Minibinder variants against a putative Se/S carrier protein-like domain

The target is a putative Se/S carrier protein-like domain-containing protein from Eubacteriales, possibly just one domain of it: MQDREYIATFNSTHHALTFERAAKNCNLKIIIMPVPRSIKASCGLAIKFSEDALDDIKSLINEKNLNYSGLYKIEDSNGKKDYIKMLQI

The starting design is a 70-residue minibinder: NNLSPAEEREIQARAFKARLAEYLVYYREVLQEEARAGIITPAQVDQRVEAKFQELKRIFENRFGRPFNQ

The predicted pose of the binder on its target:
Amino acid sequence: MQDREYIATFNSTHHALTFERAAKNCNLKIIIMPVPRSIKASCGLAIKFSEDALDDIKSLINEKNLNYSGLYKIEDSNGKKDYIKMLQI
Amino acid sequence: NNLSPAEEREIQARAFKARLAEYLVYYREVLQEEARAGIITPAQVDQRVEAKFQELKRIFENRFGRPFNQ
Repeated sequence: MQDREYIATFNSTHHALTFERAAKNCNLKIIIMPVPRSIKASCGLAIKFSEDALDDIKSLINEKNLNYSGLYKIEDSNGKKDYIKMLQI
Repeated sequence: NNLSPAEEREIQARAFKARLAEYLVYYREVLQEEARAGIITPAQVDQRVEAKFQELKRIFENRFGRPFNQ
């Protein structure tokens, strides 16, 4: 359960920055990373976080009206990663 | 269009580095606005930008297995 990871994608670097700062201000653990090649996004930066932060990230998006282009669940099977787009909130 | 895996990885590394540089520019701009508003000090702007740069450098080096300055 705690090993599941998620990625947020964005339409601009400014949106990624705003998202990261909001999450960091709430002491949520997040990591900036390159958008995976299999995901089509306007901004080449993504933000990765674990299952532990998911509900708080969803709440933060709603409370602060954060801009993002998609949320993905990471599924890793034998070194191959699949990115499953989630419903937006 | 038929780039080798090594060529594709080099292109990806350069693109990511450019995005990180852009991110740092925006990050500094946001902190400078906060300093003008008295929320943080000018010294904290420099300290936080430097800390963020080291974080992004580590992310790059871990992702691409090479020094950021190469």

The site on the target has a helical side, with Thr13, His14, Leu17, Glu20, Arg21 and Lys24, and a largely hydrophobic strand side, with Ile31, Ile32, Met33, Pro34 and Leu45. A loop carrying target Val35 and Arg37 extends it. The binder's first helix runs across the site, placing Phe16 on the strands, Tyr23 between the two sides, and Glu8 and Glu34 against target Arg37 and Arg21, respectively. Its second helix adds contacts from Lys52 through Arg63.

All structures and outcomes here are computed predictions, and none has been checked by experiment. Each trial makes one mutation in the current lead, meaning the best binder so far, and is compared with it.

Trial 1 tests Tyr26→Asp in the binder's first helix, and computed binding to the target is essentially unaltered. The tyrosine rests against target Thr13, whereas the aspartate hydrogen-bonds to it. Meanwhile Thr13 loses its hydrogen bond with binder Glu22 and its packing with binder Tyr23, and binder Ile59 leaves target Ile31. The new bond may simply offset these losses. The starting design remains the current lead.

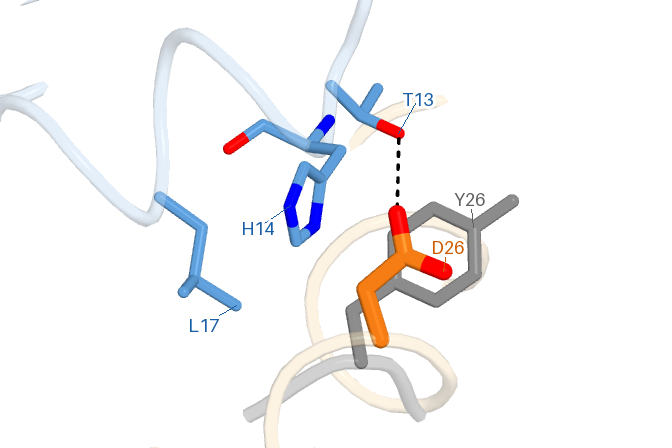
Tyr26→Asp is shown with target Thr13, His14 and Leu17, with the old side chain in gray, the new one in orange and the target's residues in blue. Only one of the repeated predictions is pictured each time, with dashes for its possible hydrogen bonds; some don't hold up in repeat predictions, and the text doesn't count them.

In trial 2, the binder carrying Val30→Met shows about the same predicted affinity as the current lead. At this first-helix position, both side chains lie against target Arg21, so the longer methionine finds no new partner. Binder Leu56 and Ile59 lose contact with target Ile32 and Ile31, respectively, at no evident net cost. Valine stays.

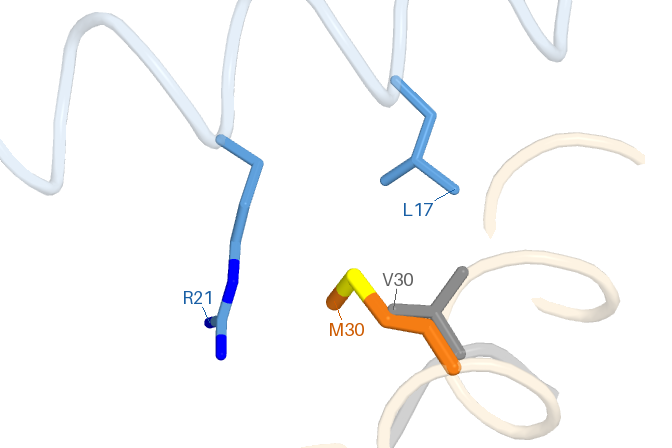
Val30→Met is shown beside target Leu17 and Arg21.

In trial 3, variant Leu20→Met is modelled as a compromised binder. Leu20, in the first helix, only grazes target Ile32 and Leu45, and the variant cannot be placed reliably on the target. Such light contacts do not explain the loss, though the branched leucine may support the binder's own packing better than a flexible methionine. The mutation is dropped.

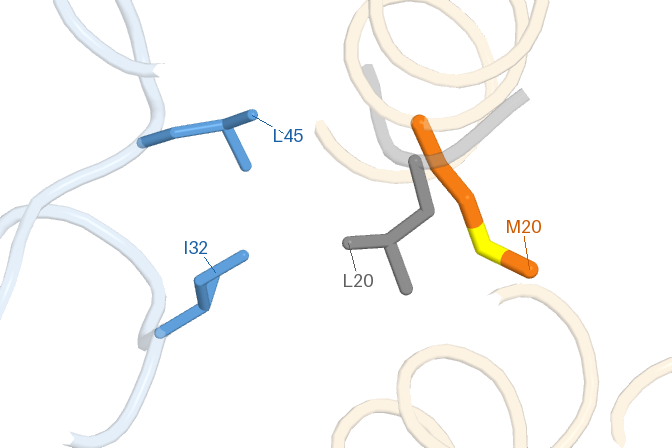
Leu20→Met is shown with target Ile32 and Leu45.

Trial 4 puts Tyr23→Trp on the binder, and predicted affinity falls far below that of the current lead. From the first helix, Tyr23 nestles among target Thr13, Leu17, Ile32 and Leu45 and hydrogen-bonds to target Glu20. The variant yields no trustworthy bound structure. Tryptophan is bulkier and lacks the hydroxyl, so it probably cannot reproduce this combination of close fit and polar bonding. Tyrosine is retained.

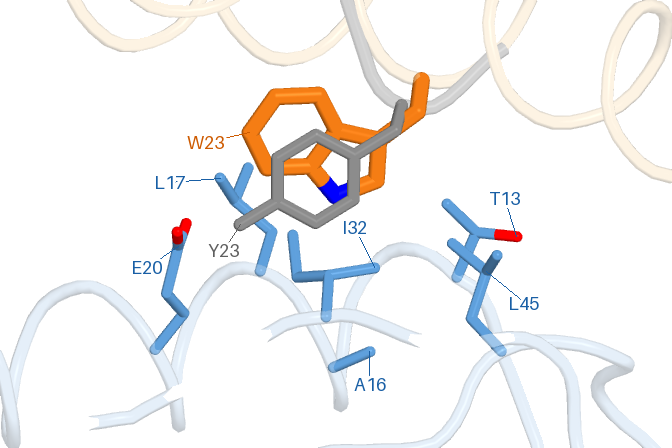
Tyr23→Trp, laid onto the earlier design's pose, is shown among target Thr13, Ala16, Leu17, Glu20, Ile32 and Leu45.

For trial 5, the prediction is that Glu22→Gln leaves binding about unchanged. Like the glutamate, the glutamine reaches from the first helix to touch target Thr13 and hydrogen-bond to it. A threonine hydroxyl can pair with either an amide or a carboxylate, which suggests that the charge is dispensable. Binder Val30 loses its contact with target Arg21. The mutation is not carried forward.

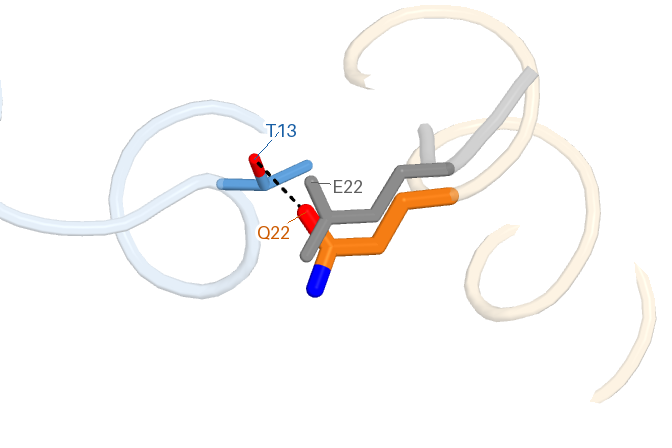
Glu22→Gln is shown next to target Thr13.

If the binder is mutated by Phe16→His, as in trial 6, it is expected to bind much less strongly. Phe16, in the first helix, covers the hydrophobic patch of target Met33, Pro34 and Leu45. With histidine, the binder's position on the target is uncertain. The smaller, more polar ring would likely bury less of this patch and cost more to remove from water. Phenylalanine stays.

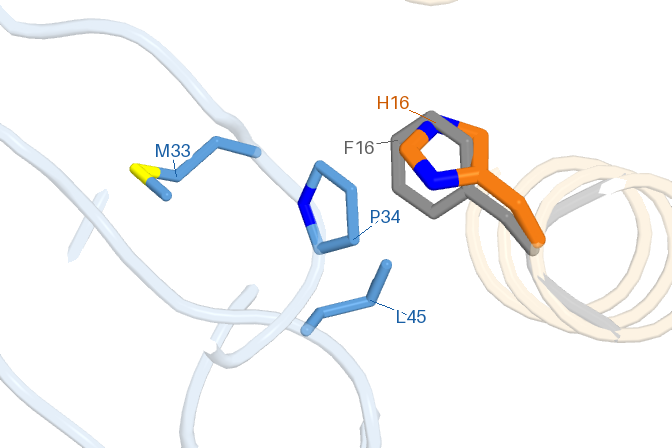
Phe16→His is shown with target Met33, Pro34 and Leu45.

Trial 7 tests Tyr26→Leu, and computed binding is far tighter. Where the tyrosine meets only target Thr13, the leucine also reaches target His14 and Leu17, and binder Tyr23 gains a contact with target Ala16. Binder Glu22 lets go of target Thr13, as does binder Val30 of target Arg21. A compact nonpolar side chain seems to fit this helical surface better than either the long aromatic ring or the charged aspartate of trial 1. This variant becomes the current lead.

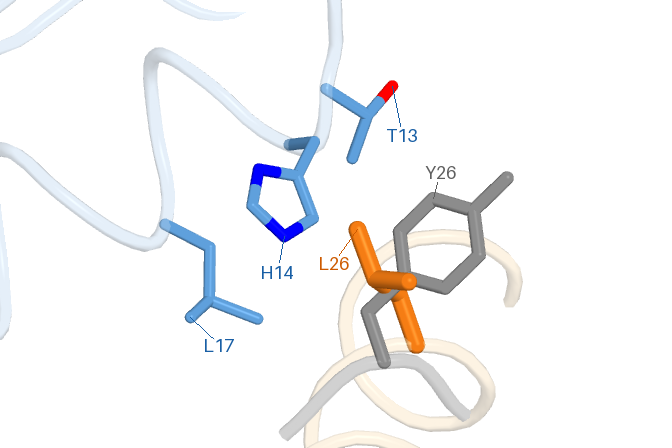
Tyr26→Leu is shown with target Thr13, His14 and Leu17.

In trial 8, the binder carrying Tyr23→Leu shows a large loss of predicted affinity compared with the current lead. The tyrosine now contacts target Thr13, Ala16, Leu17, Glu20, Ile32 and Leu45, still with its hydrogen bond to Glu20. No dependable complex emerges for the variant. Leucine is shorter and cannot form that bond, so together with trial 4 this suggests that hydrophobicity alone is not enough here. The mutation is dropped.

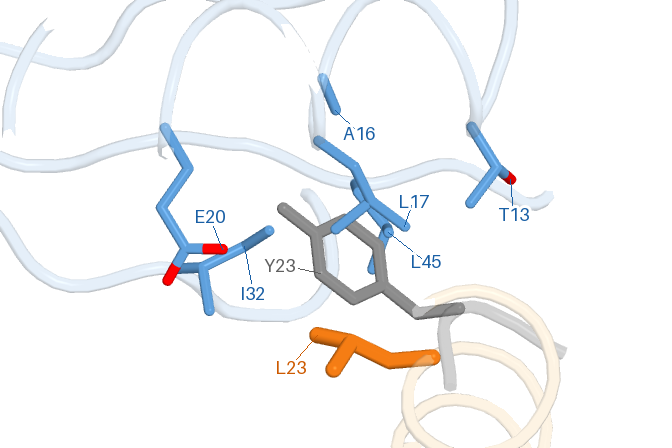
Tyr23→Leu is shown among target Thr13, Ala16, Leu17, Glu20, Ile32 and Leu45.

In trial 9, variant Arg19→Gly is modelled as an improved binder. The arginine, in the first helix, leans on target Leu45, while the glycine only brushes target Thr13 and Leu45. The gains appear elsewhere: binder Pro5 makes a backbone hydrogen bond to target Arg37, and binder Gln12 settles against target Pro34 and hydrogen-bonds to the backbone of target Val35. Binder Tyr23, Leu26 and Ile59 give up contacts with target Ala16, Leu17 and Ile31, respectively. Glycine usually destabilizes a helix, but removing the long side chain may let this one sit closer to the target's loop. The mutation joins Leu26 in the current lead.

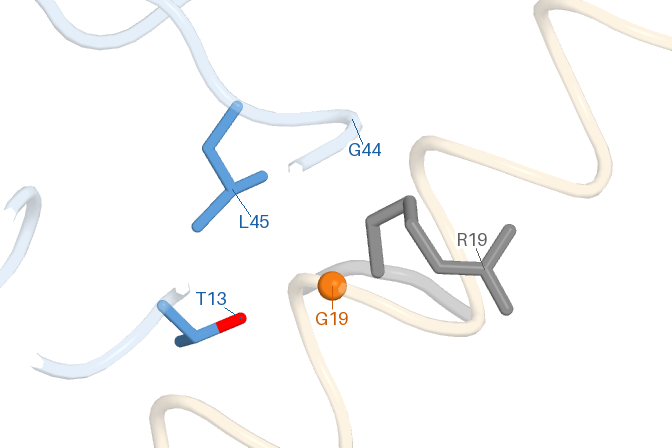
Arg19→Gly is shown with target Thr13, Gly44 and Leu45.

Trial 10 puts Glu34→Trp on the binder, and predicted affinity drops steeply relative to the current lead. Glu34, late in the first helix, forms a salt bridge with target Arg21. How the variant would dock is unresolved, but a bulky neutral ring cannot supply that charge pairing, which plausibly contributes to the loss. Glutamate is retained.

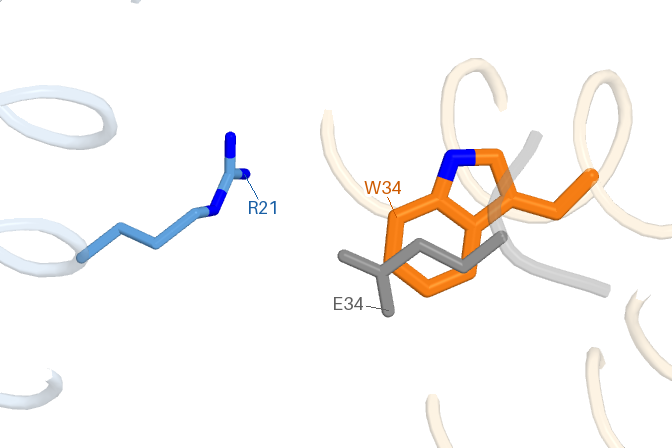
Glu34→Trp is shown beside target Arg21.

For trial 11, the prediction is that Glu55→Trp weakens binding. Glu55, in the second helix, forms a salt bridge with target Lys24 but also lies near the like charge of target Glu20. Tryptophan makes no consistent contact with the target. The attraction to the lysine therefore appears to be worth more than relief from the repulsion. The current lead is unchanged.

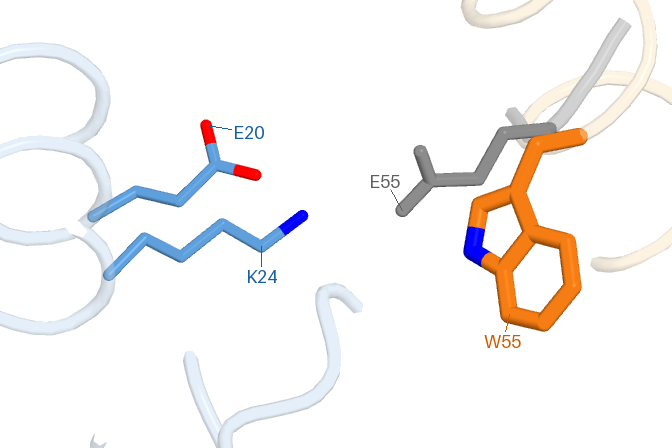
Glu55→Trp is shown with target Glu20 and Lys24.

If the binder is mutated by Tyr23→Lys, as in trial 12, it is expected to bind far less strongly. The ring that contacts target Thr13, Leu17, Glu20, Ile32 and Leu45 is gone, along with the hydroxyl, and no reliable binding mode is found. Lysine could in principle pair with target Glu20, but it would probably fill the space poorly and put a charge among nonpolar groups. Tyrosine again stays.

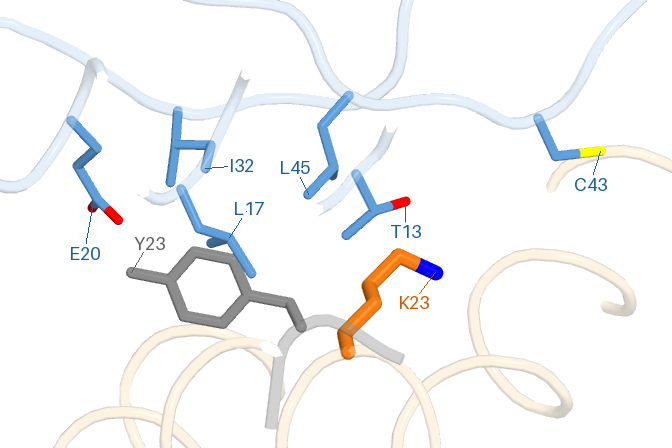
Tyr23→Lys is shown among target Thr13, Leu17, Glu20, Ile32, Cys43 and Leu45.

Trial 13 tests Arg63→Tyr in the binder's second helix, and computed binding is tighter. Both side chains rest on target Pro34 and nothing changes elsewhere, so the contacts alone do not account for the gain. Aromatic rings often stack well against proline, and tyrosine may offer a firmer surface than the flexible, charged arginine. The mutation is carried forward with Gly19 and Leu26.

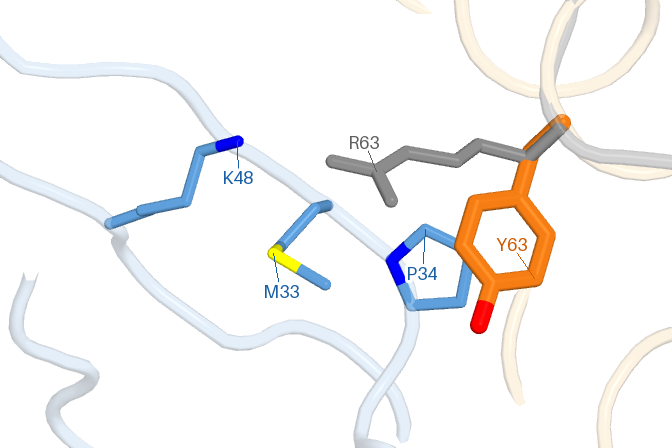
Arg63→Tyr is shown with target Met33, Pro34 and Lys48.

In trial 14, the binder carrying Glu22→Gln, now in this newer background, shows no appreciable change in predicted affinity. In the current lead, Glu22 has regained its packing and hydrogen bond with target Thr13. Glutamine keeps only the packing this time, suggesting that the bond itself adds little. Glutamate stays.

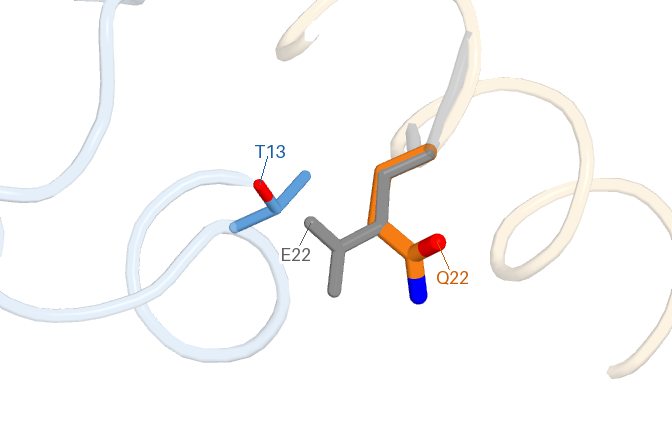
Glu22→Gln is shown beside target Thr13.

In trial 15, variant Val30→Glu is modelled as roughly equivalent to the current lead. Valine simply touches target Arg21, whereas glutamate forms a salt bridge with it and lies against target Leu17. Binder Tyr27 also gains contact with that arginine. The added contacts bring no clear benefit, perhaps because the arginine already pairs with binder Glu34 and partly burying another charge has a cost. The mutation is not adopted.

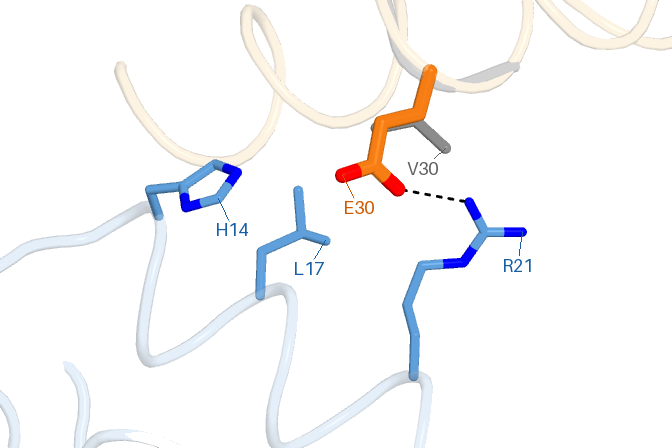
Val30→Glu is shown with target His14, Leu17 and Arg21.

Trial 16 puts Leu31→Arg on the binder, and predicted affinity decreases relative to the current lead. Leu31, in the first helix, scarcely reaches target Arg21. The new arginine brings a positive charge close to it, and binder Tyr27 loses its contact with target Leu17. Repulsion between the two arginines is a likely cause. Leucine is retained.

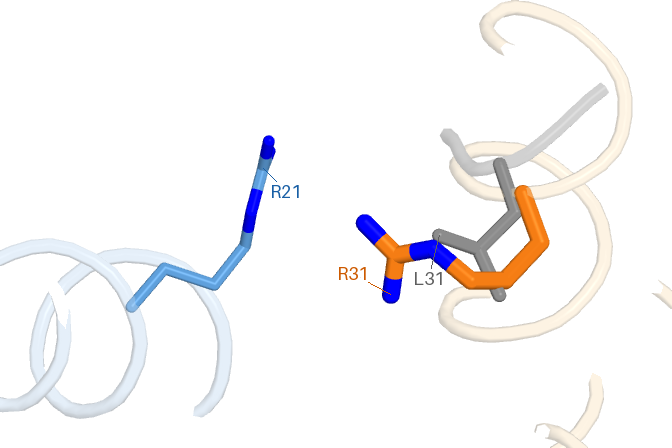
Leu31→Arg is shown next to target Arg21.

The best design overall combines Arg19→Gly, Tyr26→Leu and Arg63→Tyr. It is predicted to bind far better than the starting design, and its interface is modelled with confidence.

Its sequence is: NNLSPAEEREIQARAFKAGLAEYLVLYREVLQEEARAGIITPAQVDQRVEAKFQELKRIFENYFGRPFNQ

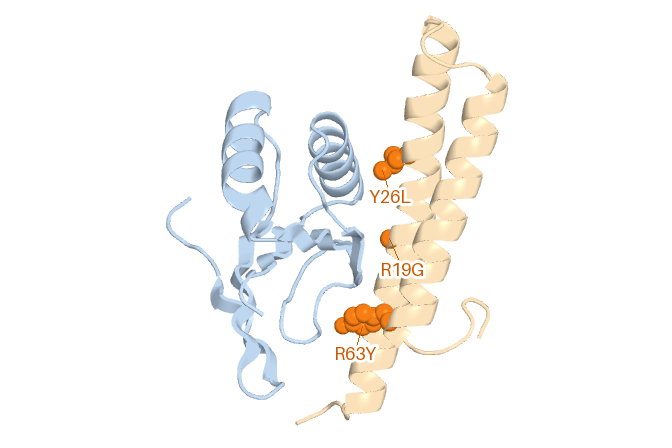
The whole final complex is shown with the target in pale blue, the binder in pale orange and the side chains that differ from the start as orange spheres.

Against this target, the predictions favor a binder built around two aromatic residues. Binder Phe16 supplies a nonpolar ring for target Met33, Pro34 and Leu45, and binder Tyr23 spans the helical and strand sides while hydrogen-bonding to target Glu20. Around these, they favor a compact hydrophobic residue at binder position 26 against target Thr13 and His14, tyrosine at 63 against target Pro34, and glycine at 19, which may leave room for the first helix to engage the target's loop. Glutamates at binder positions 34 and 55 complement target Arg21 and Lys24, although each is compared only with tryptophan. Binder positions 22 and 30 tolerate the substitutions tried without gaining from them.

The predictions argue against a polar ring at binder position 16, against exchanging Tyr23 for a larger, aliphatic or charged side chain, and against trading the salt bridges at 34 and 55 for aromatic bulk. Even binder positions with only marginal target contact call for care: leucine is favored over methionine at 20, and a positive charge at 31, beside target Arg21, is best avoided.